The target was a YCII-related domain-containing protein from Bdelloidea: MWTSSIIRPIVAQSSFCLSRMASTTAIAPKLHILHYDYVENVVEKRKPYREAHLAFINKQVESGNVILGGAAGNPPSEAFLIFRNLSSKQIEEVAQRDPYVVHGIARKYSVKPYMAVVGDDLLKNDLIKI

The starting binder was an antibody Fv: VH: QVQLQESGPGLVKPSETLSLTCTVSGFSVKYSIVHWVRQAPGKGLEWLGVIEDPYNSAYNTPFTSRLTISVDTSKNQFSLKLSSVTAADTAVYYCARAHRGSFDHWGQGTLVTVSS VL: EIVLTQSPDFQSVTPKEKVTITCRASQSVDKNLHWYQQKPDQSPKLLIKHASTLHSGIPSRFSGSGSGTDFTLTINSLEAEDAATYYCQQNTYYPRTFGQGTKLEIK

Modelled complex:
Amino acid sequence: MWTSSIIRPIVAQSSFCLSRMASTTAIAPKLHILHYDYVENVVEKRKPYREAHLAFINKQVESGNVILGGAAGNPPSEAFLIFRNLSSKQIEEVAQRDPYVVHGIARKYSVKPYMAVVGDDLLKNDLIKI
Amino acid sequence: QVQLQESGPGLVKPSETLSLTCTVSGFSVKYSIVHWVRQAPGKGLEWLGVIEDPYNSAYNTPFTSRLTISVDTSKNQFSLKLSSVTAADTAVYYCARAHRGSFDHWGQGTLVTVSS
Amino acid sequence: EIVLTQSPDFQSVTPKEKVTITCRASQSVDKNLHWYQQKPDQSPKLLIKHASTLHSGIPSRFSGSGSGTDFTLTINSLEAEDAATYYCQQNTYYPRTFGQGTKLEIK
């Protein structure tokens, strides 16, 4: 329980204060990046959970929430997912349901606002499909 | 080849539970999001809800106490139950697949009449 | 809840005319705004996705524009088969919401 929710309506109010402030609030970040830090030997350790994880993430894609996702490193050591439409708190709730988080494949995660400066060519050039 | 089809009883008595099934083909419910939408005769489209994963569903506000949406991956089916129905629940009920947020495929719809 | 308000509610139009339908959102939905066509006794059909992207198989006389709160569906050179009810829909927020619909008739 955080002790200041009533006196700070602009703090952590993704769910409870949103309706009160919708017309006059500062512009919220449009994108967020979810970062996973993987366990060692993730390629072997993820095997029992990988199908469930990919199904879980694909549902976020089809809901319109995830626009890009992937693992980084060779072998993979991290993952990054770019989210839209959701607040940081909502994305943390998504991460808490991810099979990789539930089963300790992602040993930790973080969510940060993400300012996209370049990259509009992704949709134009179908880089995701290639 | 993607198809959705709603099925269930066409007539339901007031106060009873409306139960519908959406059977899909050409895609797997395991990797997909299907929403329920209804349309009262002569009225507009009304979003009902969705199940995104076993622990997360979203329901339109008027229905949060009466509506349950579920998925059966072994049968490739989605289900809807709406309890305590009244004449106001008479509508054509659709299931629709979301693809990156838009509803790109719709079932043909099934009319449910709530009447004594 | 995001309210989508369409204008007009109803329009009687002559074939070959340009038709414009608007959708205004009560707060920004970015480009998460989609347009559907529904003919009598049929299911809705996706026309335009993400404000301006023409869905596969939809005639090029249909187009969409806008971002944020103000969106437009345009039918260039109306055909008789375009008589239908048109709906906008947003997917930025739950609950998902539809506009009240715009009915086009041919006259």

The site centred on the target helix carrying Glu51 to Ser63, with Arg97 from another helix and loop residues including Arg84, Asn85 and Asp126. Binder residues are marked HC (heavy chain) or LC (light chain) and numbered sequentially along each chain, not by an antibody scheme. Every structure and every effect on binding reported here came from computation, and none was measured. Each candidate was made from the best design so far, the incumbent, and compared with it.

In the starting binder, HC I33S was predicted to reduce binding sharply. HC Ile33, in CDR-H1, had rested against target Lys59 and Glu62, and with serine the complex could not be modelled reliably. Both target residues have nonpolar stems beneath their charged tips, which a small, polar serine probably could not cover. Isoleucine stayed.

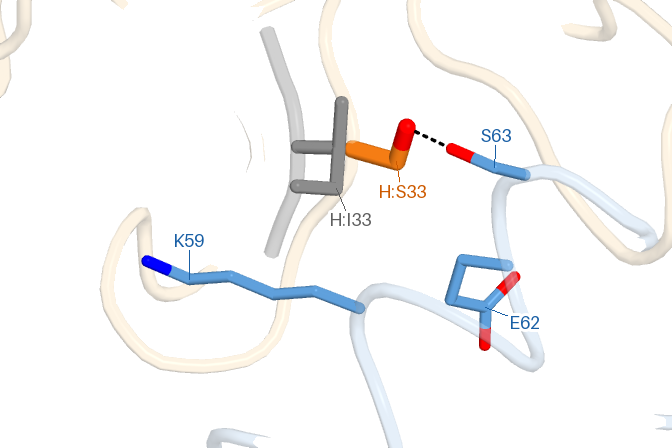
HC I33S is shown with the old side chain in gray, the new one in orange, and target Lys59, Glu62 and Ser63 in blue. The close-ups each come from a single predicted structure, whose polar contacts are dashed; the discussion ignores those that don't recur across predictions.

Between the incumbent and the HC Y55W candidate, the better predicted binder was the incumbent, by far. HC Tyr55, in CDR-H2, had only grazed target Arg97, and tryptophan left the binder without a dependable placement. The larger ring system may have crowded the loop or the target surface. The mutation was dropped.

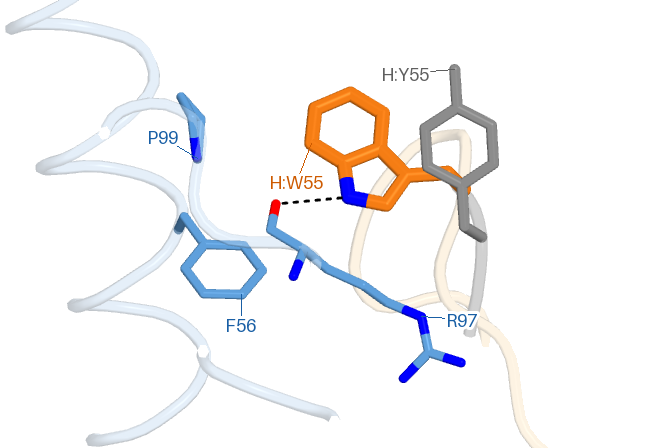
HC Y55W is shown with target Phe56, Arg97 and Pro99.

With HC Y55G present, the binder's modelled hold on the target tightened. Glycine gave up the tyrosine's marginal contact with target Arg97 and made no lasting contact of its own, so no new interaction explained the gain. Taken with the tryptophan result, this suggested that bulk was a liability here, although glycine's backbone freedom could also have helped the loop settle. This candidate became the incumbent.

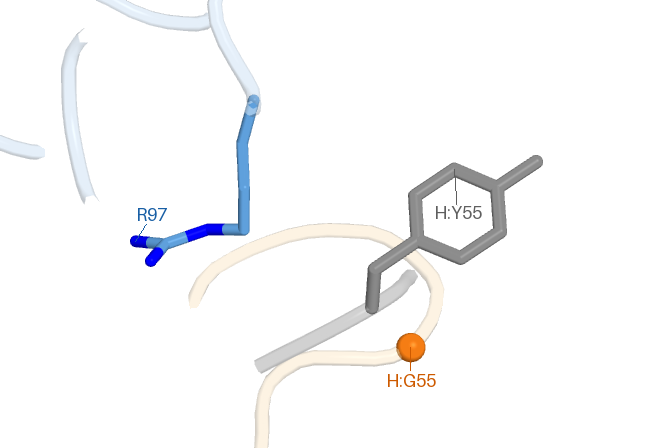
HC Y55G is shown with target Arg97.

Computed binding by the HC G101K candidate trailed far behind that of the incumbent. HC Gly101, in CDR-H3, had formed a backbone-to-backbone hydrogen bond with target Glu62, and no trustworthy complex emerged with lysine. A positive charge might seem suited to a nearby glutamate, but so close an approach of the two backbones probably left little room for a long side chain. Glycine was retained.

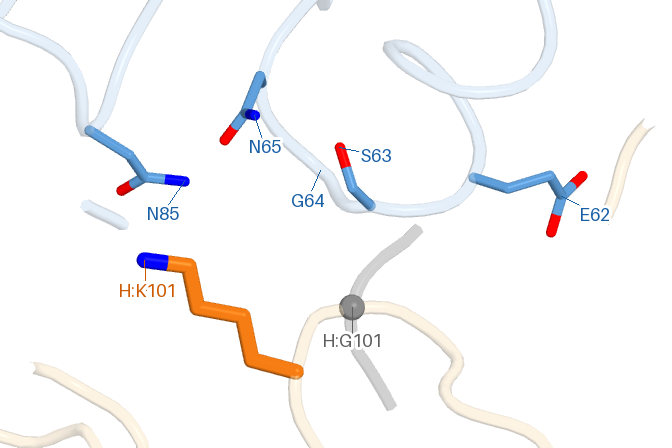
HC G101K is shown with target Glu62, Ser63, Gly64, Asn65 and Asn85.

Predicted binding with LC K31N improved. LC Lys31, in CDR-L1, had no consistent partner on the target, whereas asparagine formed a hydrogen bond with target Arg84. A neutral amide can accept a hydrogen bond from arginine, while lysine brings a like charge, so the gain plausibly reflected both the new bond and less repulsion. The mutation joined HC Y55G in the incumbent.

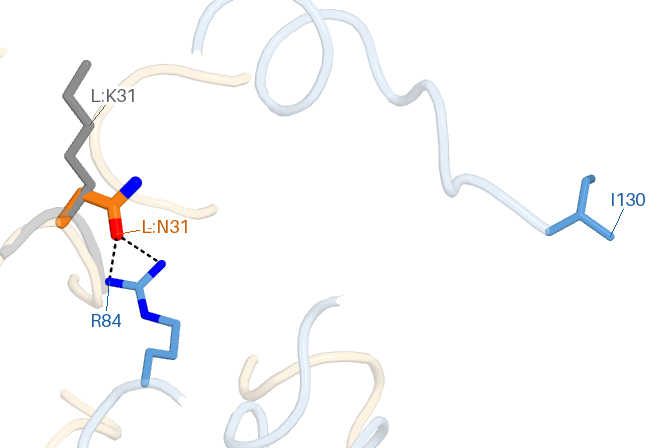
LC K31N is shown with target Arg84 and Ile130.

For the HC H99R candidate, the modelled interface bound about as well as before. In CDR-H3, the hydrogen bond from HC His99 to target Glu62 became a salt bridge. Charged groups must shed water to pair, and that cost may have cancelled the added attraction. The incumbent kept its histidine.

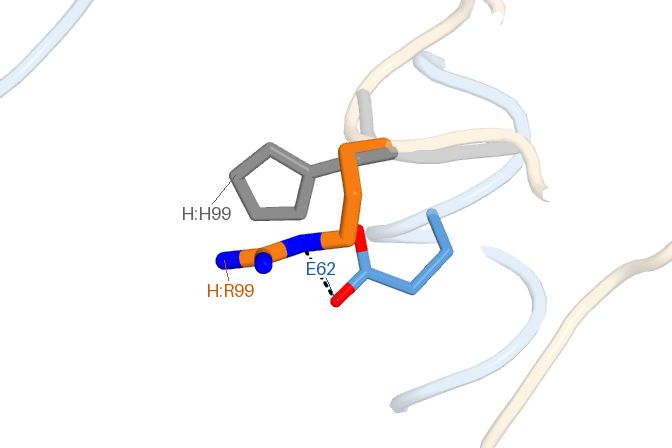
HC H99R is shown with target Glu62.

In this binder, HC N56F boosted predicted binding. HC Asn56, in CDR-H2, had lain against target Arg97, and phenylalanine did the same, presumably offering a broader surface to arginine's flat, charged group. Contacts also appeared elsewhere: HC Asp53 packed against target Arg97, HC His99 packed against target Glu62, and LC Arg96 gained a hydrogen bond to target Ser63. Some of the benefit may therefore have come from closer seating of the whole Fv. The mutation was carried forward.

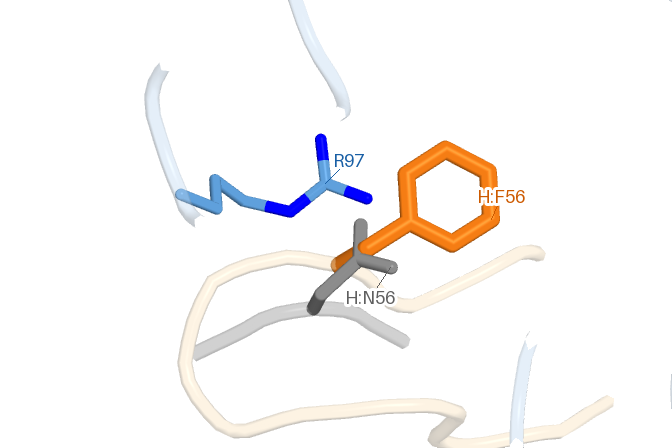
HC N56F is shown with target Arg97.

Of the incumbent and the HC Y31F candidate, neither was clearly the better predicted binder. Removing the hydroxyl from HC Tyr31, in CDR-H1, cost the hydrogen bond to target Glu51. The ring still met target Ala55 and now also Leu54, and the backbone hydrogen bond to target Asn58 persisted. The added nonpolar contact may have offset the lost bond, or that bond may have been worth little. Tyrosine remained.

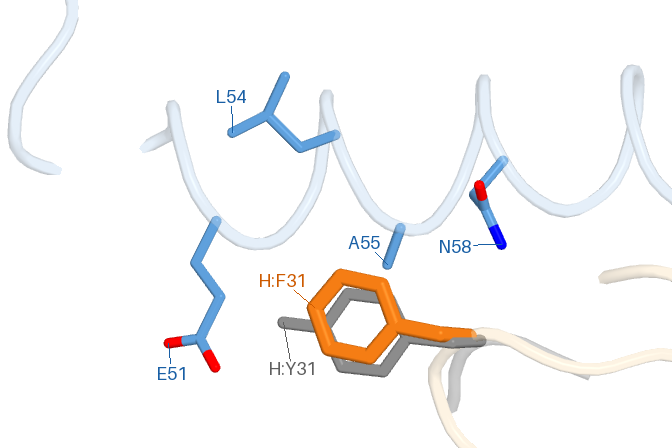
HC Y31F is shown with target Glu51, Leu54, Ala55 and Asn58.

Once HC E52D was present, the binder's computed hold loosened greatly. HC Glu52, in CDR-H2, had made a backbone hydrogen bond to target Lys59 and another hydrogen bond to target Ser63. With aspartate, the binding arrangement became uncertain. Aspartate keeps the charge but is one methylene shorter, which suggested that reach and geometry mattered here. The candidate was set aside.

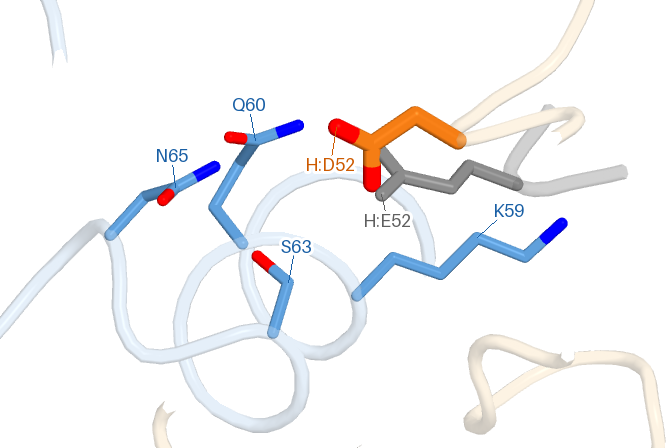
HC E52D is shown with target Lys59, Gln60, Ser63 and Asn65.

Modelled binding with HC I33P worsened. In the incumbent, HC Ile33 leaned on target Lys59, whereas proline lay against target Glu62. LC Tyr94 and LC Arg96 each lost a hydrogen bond to target Ser63, although HC Arg100 gained one to the backbone of target Ile130. Proline's constrained ring may have shifted the fit. Both this and the serine result were consistent with a need for isoleucine's nonpolar reach, and the incumbent stood.

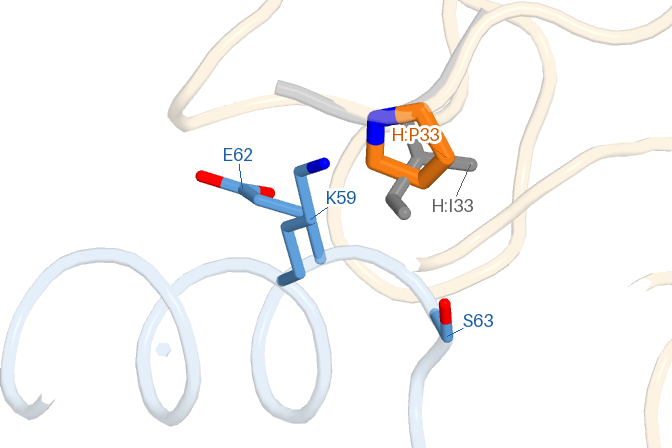
HC I33P is shown with target Lys59, Glu62 and Ser63.

For the HC R100H candidate, the interface was predicted to bind much as before. Histidine at this CDR-H3 position lost arginine's salt bridge to target Asp126 and settled against target Ile130 instead. Both hydrogen bonds from its backbone to target Glu62 survived, suggesting that the main chain mattered more than the choice between these side chains. Arginine was kept.

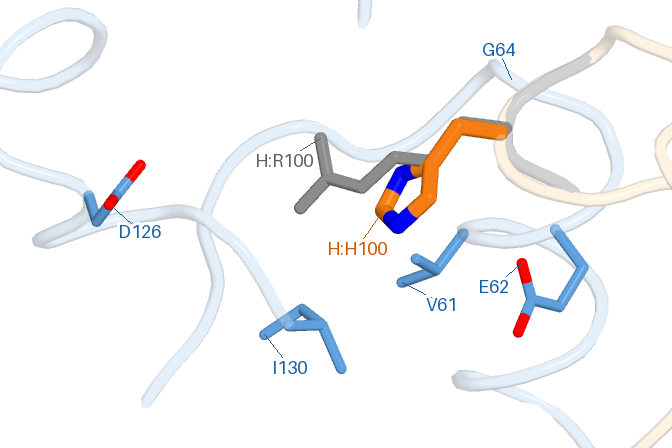
HC R100H is shown with target Val61, Glu62, Gly64, Asp126 and Ile130.

In this binder, LC T92S did not appreciably alter computed binding. Threonine and serine alike only brushed target Asn85 from CDR-L3, so the missing methyl group probably contributed little. Elsewhere, HC Arg100 gained contact with target Ile130, and HC Tyr31 lost its hydrogen bond to target Glu51. The mutation was not adopted.

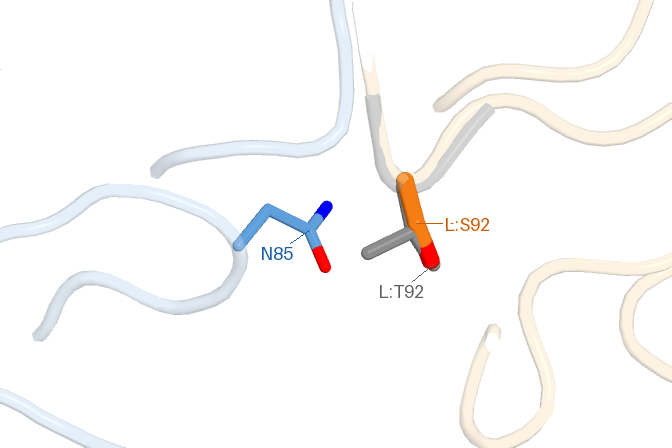
LC T92S is shown with target Asn85.

Between the incumbent and the HC D53F candidate, the prediction favored the incumbent by a wide margin. HC Asp53, in CDR-H2, had nestled against target Phe56 and Arg97 and formed a salt bridge with the latter. The candidate gave no reliable complex from which to read new contacts. An aromatic ring had suited target Arg97 from HC position 56, but here it removed a charge partner and probably added more bulk than would fit. Aspartate stayed.

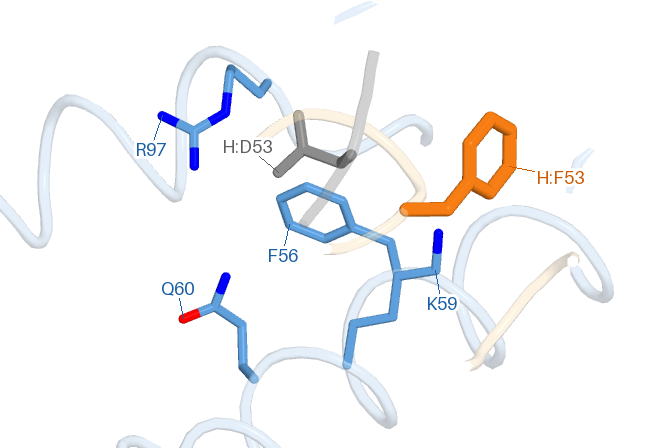
HC D53F, with the candidate laid onto the incumbent's pose, is shown with target Phe56, Lys59, Gln60 and Arg97.

With HC H99R tried again, now alongside HC N56F, the binder's expected grip held steady. HC His99 had both hydrogen-bonded to and packed against target Glu62, and arginine exchanged those contacts for a salt bridge. The bond from HC Tyr31 to target Glu51 also disappeared. The trade again appeared roughly even, and histidine remained.

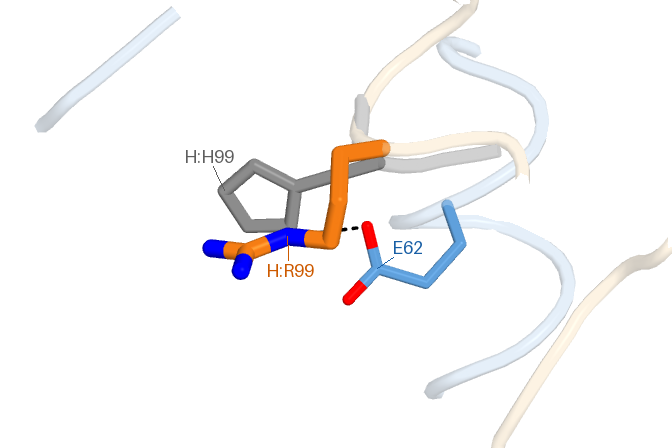
HC H99R is shown in this background with target Glu62.

Predicted binding by the HC H99K candidate resembled that of the incumbent. Lysine preserved histidine's packing against target Glu62 and replaced its hydrogen bond with a salt bridge. As with arginine, a full positive charge seemed to offer no net advantage over the existing polar contact. The incumbent was unchanged.

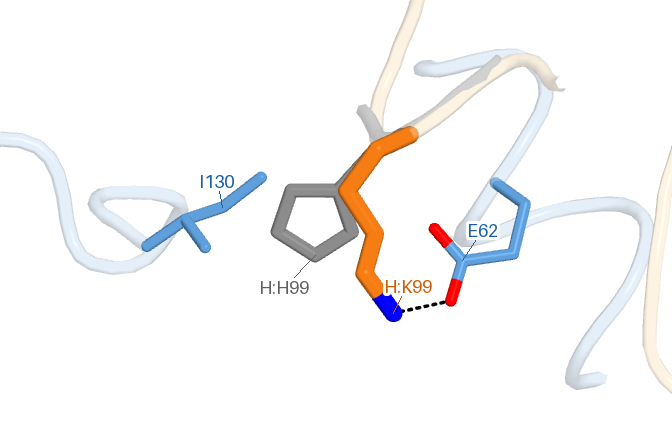
HC H99K is shown with target Glu62 and Ile130.

The best design overall carried HC Y55G, HC N56F and LC K31N, and was predicted to bind far better than the start, with a confidently modelled interface. Its sequence was: VH: QVQLQESGPGLVKPSETLSLTCTVSGFSVKYSIVHWVRQAPGKGLEWLGVIEDPGFSAYNTPFTSRLTISVDTSKNQFSLKLSSVTAADTAVYYCARAHRGSFDHWGQGTLVTVSS VL: EIVLTQSPDFQSVTPKEKVTITCRASQSVDNNLHWYQQKPDQSPKLLIKHASTLHSGIPSRFSGSGSGTDFTLTINSLEAEDAATYYCQQNTYYPRTFGQGTKLEIK

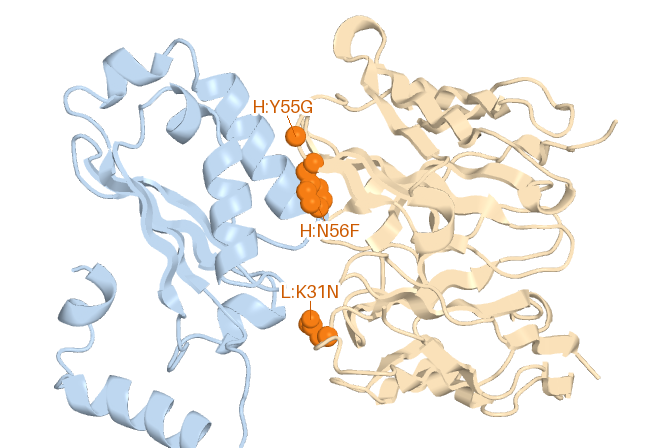
The whole final complex is shown with the target in pale blue, the binder in pale orange, and the side chains that differ from the start as orange spheres.

The predictions favored a binder fitted closely around target Lys59, Glu62 and Ser63. That meant a branched nonpolar side chain at HC Ile33, the full length of HC Glu52, and no side chain at HC Gly101, whose backbone joined that of HC Arg100 in bonding to target Glu62. LC Asn91, Tyr94 and Arg96 added hydrogen bonds around target Ser63, and LC Asn32 bonded to target Asn85, though none of these four was varied. Around target Arg97, the preferred combination was an acid at HC position 53, glycine at 55 and an aromatic ring at 56. Facing target Arg84, a neutral amide at LC position 31 was favored over lysine.

The models allowed more latitude elsewhere: tyrosine or phenylalanine at HC position 31, histidine, arginine or lysine at HC 99, arginine or histidine at HC 100, and threonine or serine at LC 92. They argued against serine or proline at HC 33, a shorter acid at HC 52, an aromatic replacement for HC Asp53, and added bulk at HC 55 or 101.